Designing a minibinder against a cupin domain protein

Our target is a cupin domain-containing protein from Actinomycetota, possibly one domain of a larger chain.

Here is its sequence: MKMFVRRHFLIATFVLVSIAGCANESSTAPAVSSQNLLDKVDYTILGDKFSYPATDSPQITSAVITIPAGKETGWHLHEAPLYAYILEGVLEVTYKKVDGTEITNTYNSGEAIMEALQIEHNGKNNTKSDVKILVVSIGSPDLQNTVKLP

And here is the starting binder, a helical protein of 68 residues: SYERTKAYVREKLDRIQARLKDLGVPGVDETLDRARELVEGLGPDELYDFNMALTPWHGDVVVAAEHQ

The two are predicted to dock like this:
Amino acid sequence: MKMFVRRHFLIATFVLVSIAGCANESSTAPAVSSQNLLDKVDYTILGDKFSYPATDSPQITSAVITIPAGKETGWHLHEAPLYAYILEGVLEVTYKKVDGTEITNTYNSGEAIMEALQIEHNGKNNTKSDVKILVVSIGSPDLQNTVKLP
Amino acid sequence: SYERTKAYVREKLDRIQARLKDLGVPGVDETLDRARELVEGLGPDELYDFNMALTPWHGDVVVAAEHQ
């Protein structure tokens, strides 16, 4: 009986310590969190400052653009500020500034940008899978969200 | 693409003029004629800056037209 009582006390003490140790794990439960994609930016991906449309008639337009493998958007510009988030794939964008300077950037899934404003550009999918882009145009009645160029 | 941007800005000025005339803004034709003359003499950086400031916003364009 001496060894039996000693084992019961050791087991009970060890179980109580284990229960207390397990209780500490719940103090690390997941909480609401955030990760900034853009934070208070007032400039485009090319570094040009922009403003919200000065209108009392806002026109938000949002879409998911799919660019199939080997396809491209064609040359265009935006008159309205455009937020873009790469949902899927790898997008290559070539910008042509007014002075003829060309810049090529690559945007990966999970990246957000404020697209170039009033600057010609062309988005290409040089990969073997779809590119999907969530776009939000911050527009007004007087702005063309996208202007196609020849 | 200087020439393509110039062509685009010319079309933009036509659209702004039509809009301001529909709104009954006085002096639009003379003001836009001066703007067209200015555009033809702008270099690339100046043309971009002009185009960025040249938004077809009712408020901004009306204020610019009134100061001419």
């Amino acid at each position: 009986m001496k060894m039996f009582v000693r084992r019961h006390f050791l087991i009970a003490t060890f179980v109580l310590v284990s229960i207390a140790g397990c209780a500490n794990e719940s103090s690390t439960a997941p909480a609401v969190s955030s990760q900034n994609l853009l934070d208070k930016v007032d400039y485009t991906i090319l570094g040009d400052k922009f403003s919200y449309p000065a209108t009392d008639s806002p026109q938000i337009t949002s879409a998911v653009i799919t660019i199939p493998a080997g396809k491209e958007t064609g040359w265009h510009l935006h008159e309205a500020p455009l937020y873009a988030y790469i949902l899927e794939g790898v997008l290559e964008v070539t910008y042509k500034k007014v002075d003829g300077t060309e810049i090529t950037n690559t945007y990966n899934s999970g990246e957000a940008i404020m697209e170039a404003l009033q600057i010609e550009h062309n988005g290409k999918n040089n990969t073997k899978s779809d590119v999907k882009i969530l776009v939000v145009s911050i527009g007004s009645p007087d702005l063309q969200n996208t202007v196609k160029l020849p | 693409s200087y020439e393509r941007t110039k062509a685009y800005v010319r079309e933009k000025l036509d659209r702004i003029q039509a809009r301001l005339k529909d709104l009954g803004v006085p002096g639009v034709d003379e003001t836009l004629d001066r703007a067209r003359e200015l555009v033809e003499g702008l270099g690339p950086d100046e043309l971009y800056d002009f185009n960025m400031a040249l938004t077809p916003w009712h408020g901004d364009v009306v204020v610019a037209a009134e100061h001419q």

The site is made mostly of loops. The target offers acidic side chains at D48, E79, D99, E120 and D142, nonpolar ones such as L77, V98, L117 and I119, and the amide of Q118. The binder meets them mainly with its first and third helices.

All structures and outcomes here are computed, not measured, with each change judged by how a prediction rates the interface. Each design is built on the running best and compared with it.

We begin with K12E, in the binder's first helix, which scores below the start. The lysine only grazes the target's Q118, and with glutamate the binder can no longer be placed reliably. A negative charge may be unwelcome at so acidic a site.

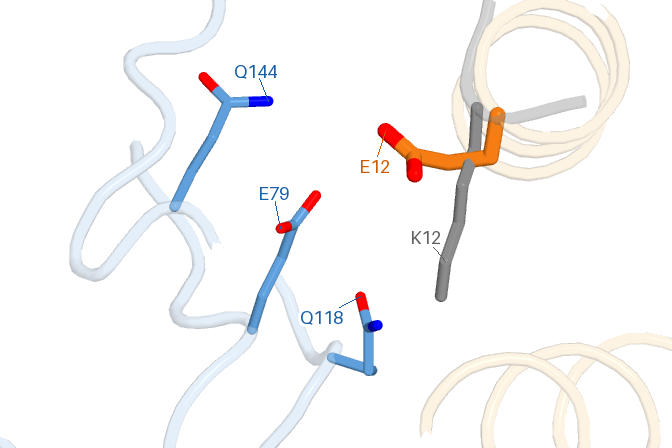
K12E, with the old side chain in gray, the new one in orange, and the target's E79, Q118 and Q144 in blue. Dashes in these pictures mark polar contacts in a single prediction; the description keeps to bonds found in a majority of the models.

P44M, in the third helix, ranks worse. The proline rests against the target's V98 and D99, while the methionine design has no dependable placement. Perhaps the compact, rigid ring suits this spot better than a long, flexible chain.

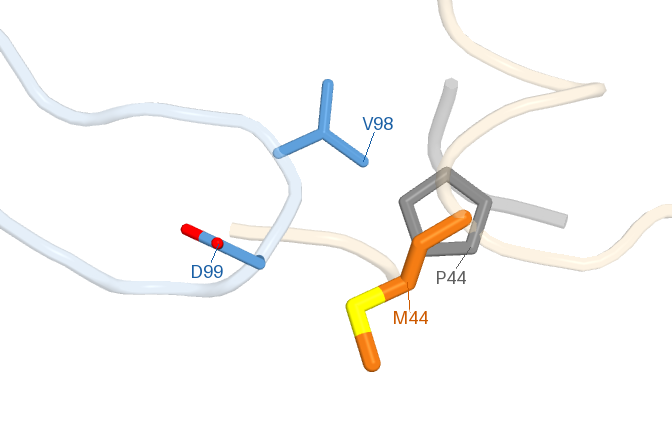
P44M beside the target's V98 and D99.

Pairing Y8H with R15A in the first helix comes out about level, so we keep the start. Histidine only skims the target, giving up the tyrosine's packing and its hydrogen bonds to target E79 and Q118. Alanine loses the arginine's salt bridge to E79, but the binder's K12 takes over that pairing, which may compensate.

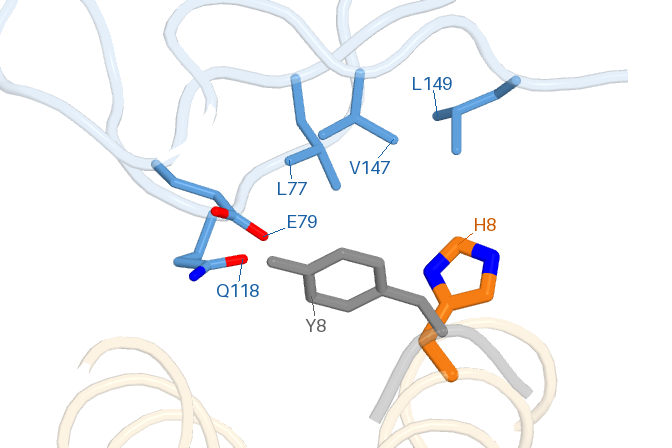
Y8H among the target's L77, E79, Q118, V147 and L149.

R15K alone ranks about the same and is set aside. The new lysine makes no lasting contact, whereas arginine reaches the target's E79 and Q144. Again the binder's K12 pairs with E79, suggesting that this acid can take its partner from either position.

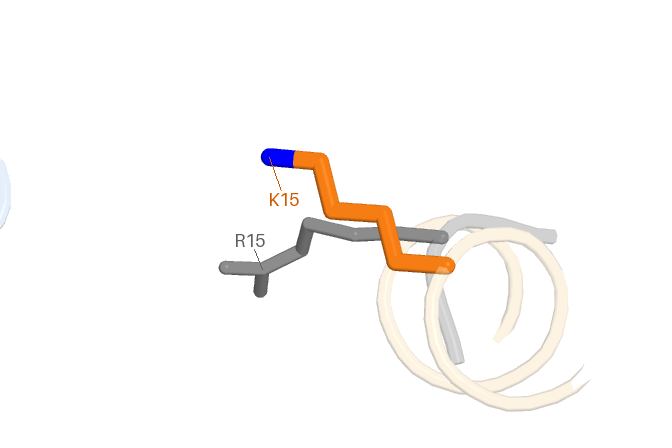
R15K, with the old binder overlaid on the new pose.

Y48F, in the third helix, leaves the ranking essentially unchanged, and tyrosine stays. Removing the hydroxyl costs hydrogen bonds to the target's D48 and the backbone of L117, but the ring still lies against D48, V98, Q118 and I119. The ring seems to matter more than the hydroxyl.

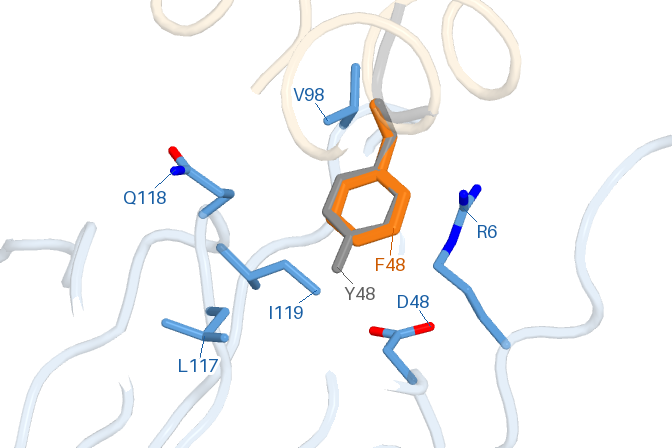
Y48F with the target's D48, V98, L117, Q118 and I119.

In the same helix, M52W with W57F scores on a par with the start and is not kept. Tryptophan retains methionine's contacts with target L117 and Q118 and adds D48, but the binder's Y48 loses its hold on those same residues, so the effects may cancel. Neither residue at binder position 57 engages the target consistently.

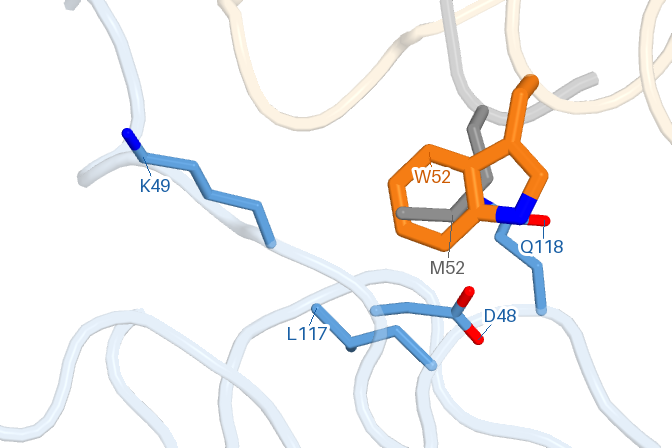
M52W near the target's D48, K49, L117 and Q118.

H58F, also in the third helix, comes out ahead in the prediction and becomes the running best. Histidine leans on the target's D142, while phenylalanine merely brushes Q144. The binder shifts, its K12 pairing with target E79 as its R15 and R19 lose their salt bridges. These contacts don't readily explain the gain.

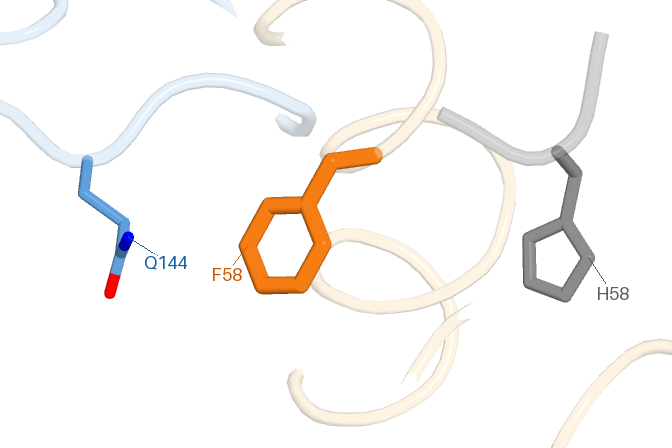
H58F and the target's Q144, with the old binder overlaid on the new pose.

At the binder's N-terminus, S1D is computed to be unfavorable. Backbone hydrogen bonds to the target's K97 and E120 persist, and another forms with K96. But the new carboxylate sits near E120, and repulsion may outweigh that addition. The binder's V63 and A64 also lose contact with target D142.

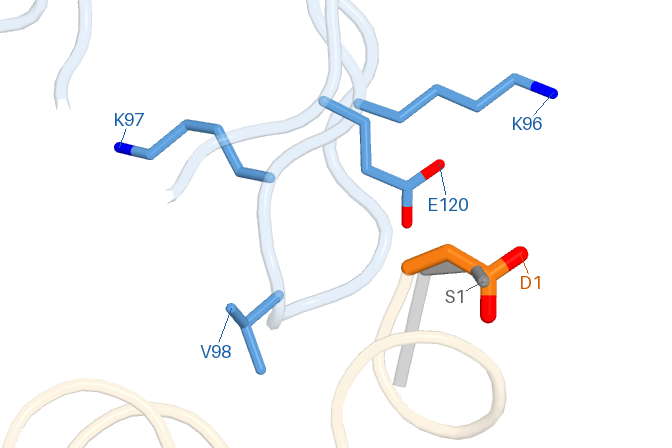
S1D with the target's K96, K97, V98 and E120.

P44V together with Y48W scores far below the running best. The original residues cover the target's V98 and its neighbors, and without them the prediction finds no convincing arrangement. Tryptophan may be too bulky, though we can't separate its effect from losing the proline.

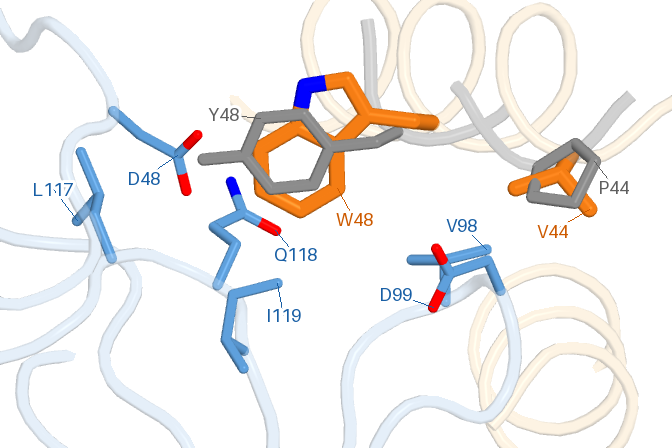
P44V and Y48W with the target's D48, V98, D99, L117, Q118 and I119.

Combining Y2M with Y48R ranks far worse, and the binder's placement is again uncertain. Both tyrosines originally touch the target's V98. Arginine plausibly replaces an aromatic ring poorly on this partly nonpolar patch, but either substitution could be responsible.

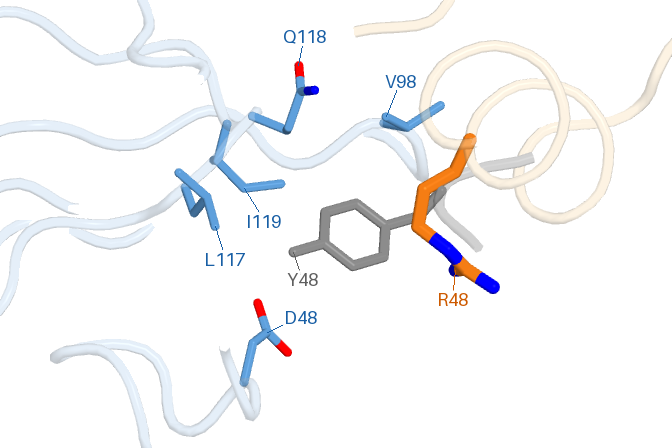
Y48R with the target's D48, V98, L117, Q118 and I119.

D60Y, in the third helix, makes no appreciable difference and is dropped. It removes a negative charge near the target's D142, but the tyrosine hardly engages that residue, and the binder's A64 loses touch with it. Relieving this repulsion apparently offers little net benefit.

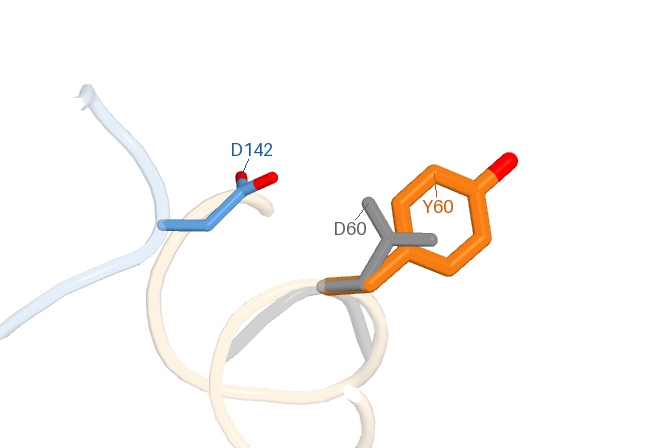
D60Y beside the target's D142.

Now take G27N, in a binder loop, with L32F, in the second helix. This design scores far above the running best, and both substitutions carry forward. Neither position holds a contact with the target, before or after. Elsewhere, the binder's Y8 regains its hydrogen bond to target Q118, and its R15 replaces K12 at target E79 while also bonding to the backbone of D142. Binder Y48 gives up some contacts. The pair may act through the binder's own fold, though we can't credit either alone.

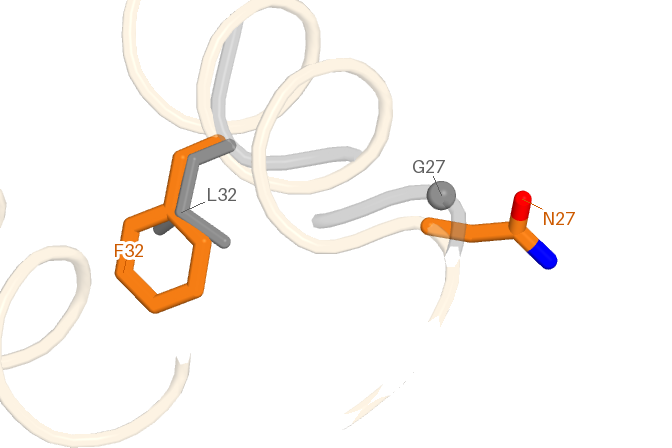
G27N and L32F, with the old binder overlaid on the new pose.

P56Q, in the third helix, is computed to be favorable, and we keep it. Proline scarcely reaches the target's A54, whereas glutamine hydrogen bonds to the backbone of target Y52. The binder's Y48 also recovers contacts with target L117 and Q118. Both the new bond and the removal of a helix-straining proline could contribute.

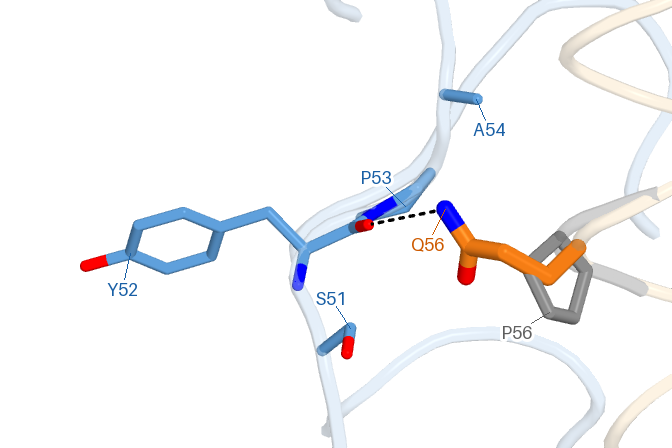
P56Q alongside the target's S51, Y52, P53 and A54.

K12H with M52V comes out far behind. Binder position 12 stays at the fringe of target E79 and Q118, but valine loses methionine's packing against L117 and Q118, and the binder's R15 and Y48 shed contacts too. A short, branched side chain at 52 is the likelier culprit, though it isn't tested alone.

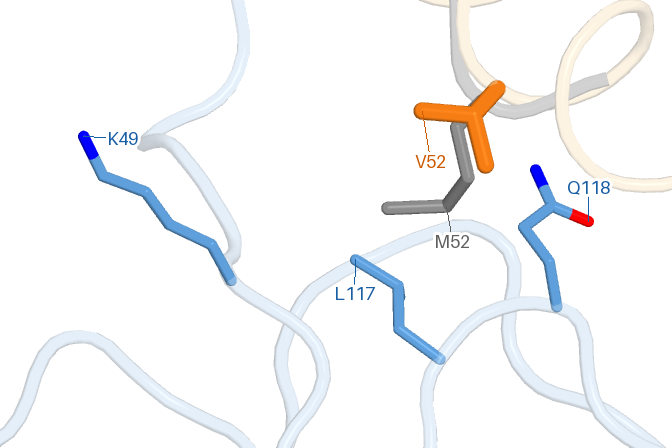
M52V near the target's K49, L117 and Q118.

In the first helix, R4Q with R19P is computed to be strongly unfavorable. Glutamine still touches the target's E120 but cannot form arginine's salt bridge, and proline abandons the bridge to target D142. Proline may also distort the helix, which would fit the contacts lost by the binder's nearby R15.

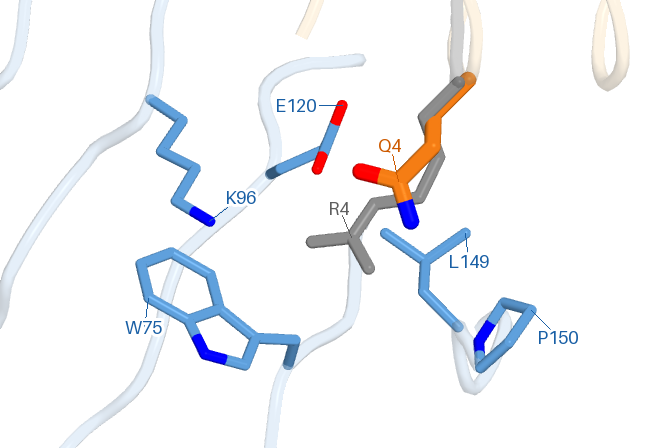
R4Q among the target's W75, K96, E120, L149 and P150.

T5Y in the first helix, with H67N in the third, ranks better, and both are kept. Tyrosine preserves threonine's contact with the target's V98 and reaches far enough to hydrogen bond to the backbone of Q118. Asparagine retains histidine's hydrogen bond to target D56, without the packing. The tyrosine's added bond is a plausible explanation, but the substitutions arrive together.

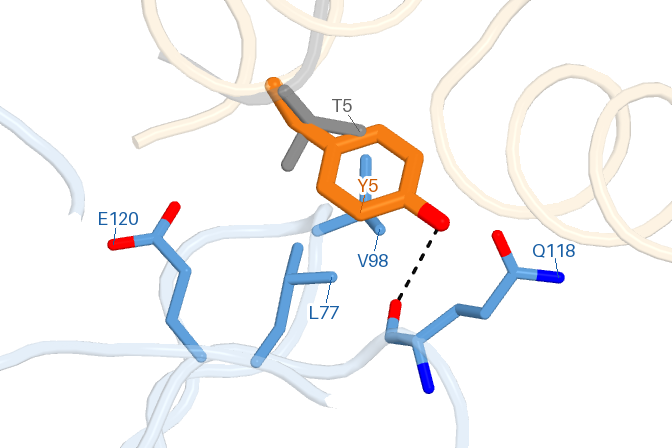
T5Y with the target's L77, V98, Q118 and E120.

That design is the overall best, carrying T5Y, G27N, L32F, P56Q, H58F and H67N. It ranks far better than the start, and its interface is predicted with confidence.

Here is its sequence: SYERYKAYVREKLDRIQARLKDLGVPNVDETFDRARELVEGLGPDELYDFNMALTQWFGDVVVAAENQ

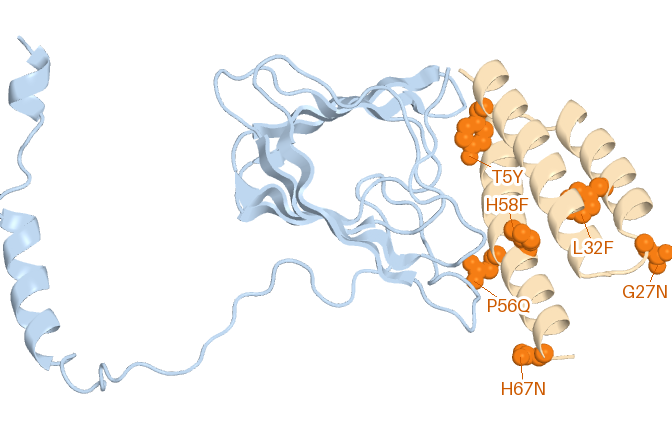
The final complex, with the target in pale blue, the binder in pale orange, and side chains that differ from the start as orange spheres.

So what does this target want? On the binder's first helix, the predictions favor positive charges facing acids: R4, R15 and R19 meet the target's E120, E79 and D142, with binder K12 apparently able to stand in at E79. Tyrosines at binder positions 5 and 8 combine packing with hydrogen bonds to target Q118, although histidine at 8 is tolerated alongside R15A.

On the third helix, they favor proline at 44, a tyrosine or phenylalanine ring at 48, and a large nonpolar side chain at 52, together covering the target's V98 and L117 through I119. They also prefer glutamine at binder position 56, reaching the target's backbone, and phenylalanine at 58. Away from the interface, the binder's N27 and F32 are worth keeping as a pair.

The predictions discourage acids at binder positions 1 and 12. With less certainty, because the evidence comes from paired substitutions, they also argue against tryptophan or arginine at 48, a short side chain at 52, and giving up the arginines at 4 and 19.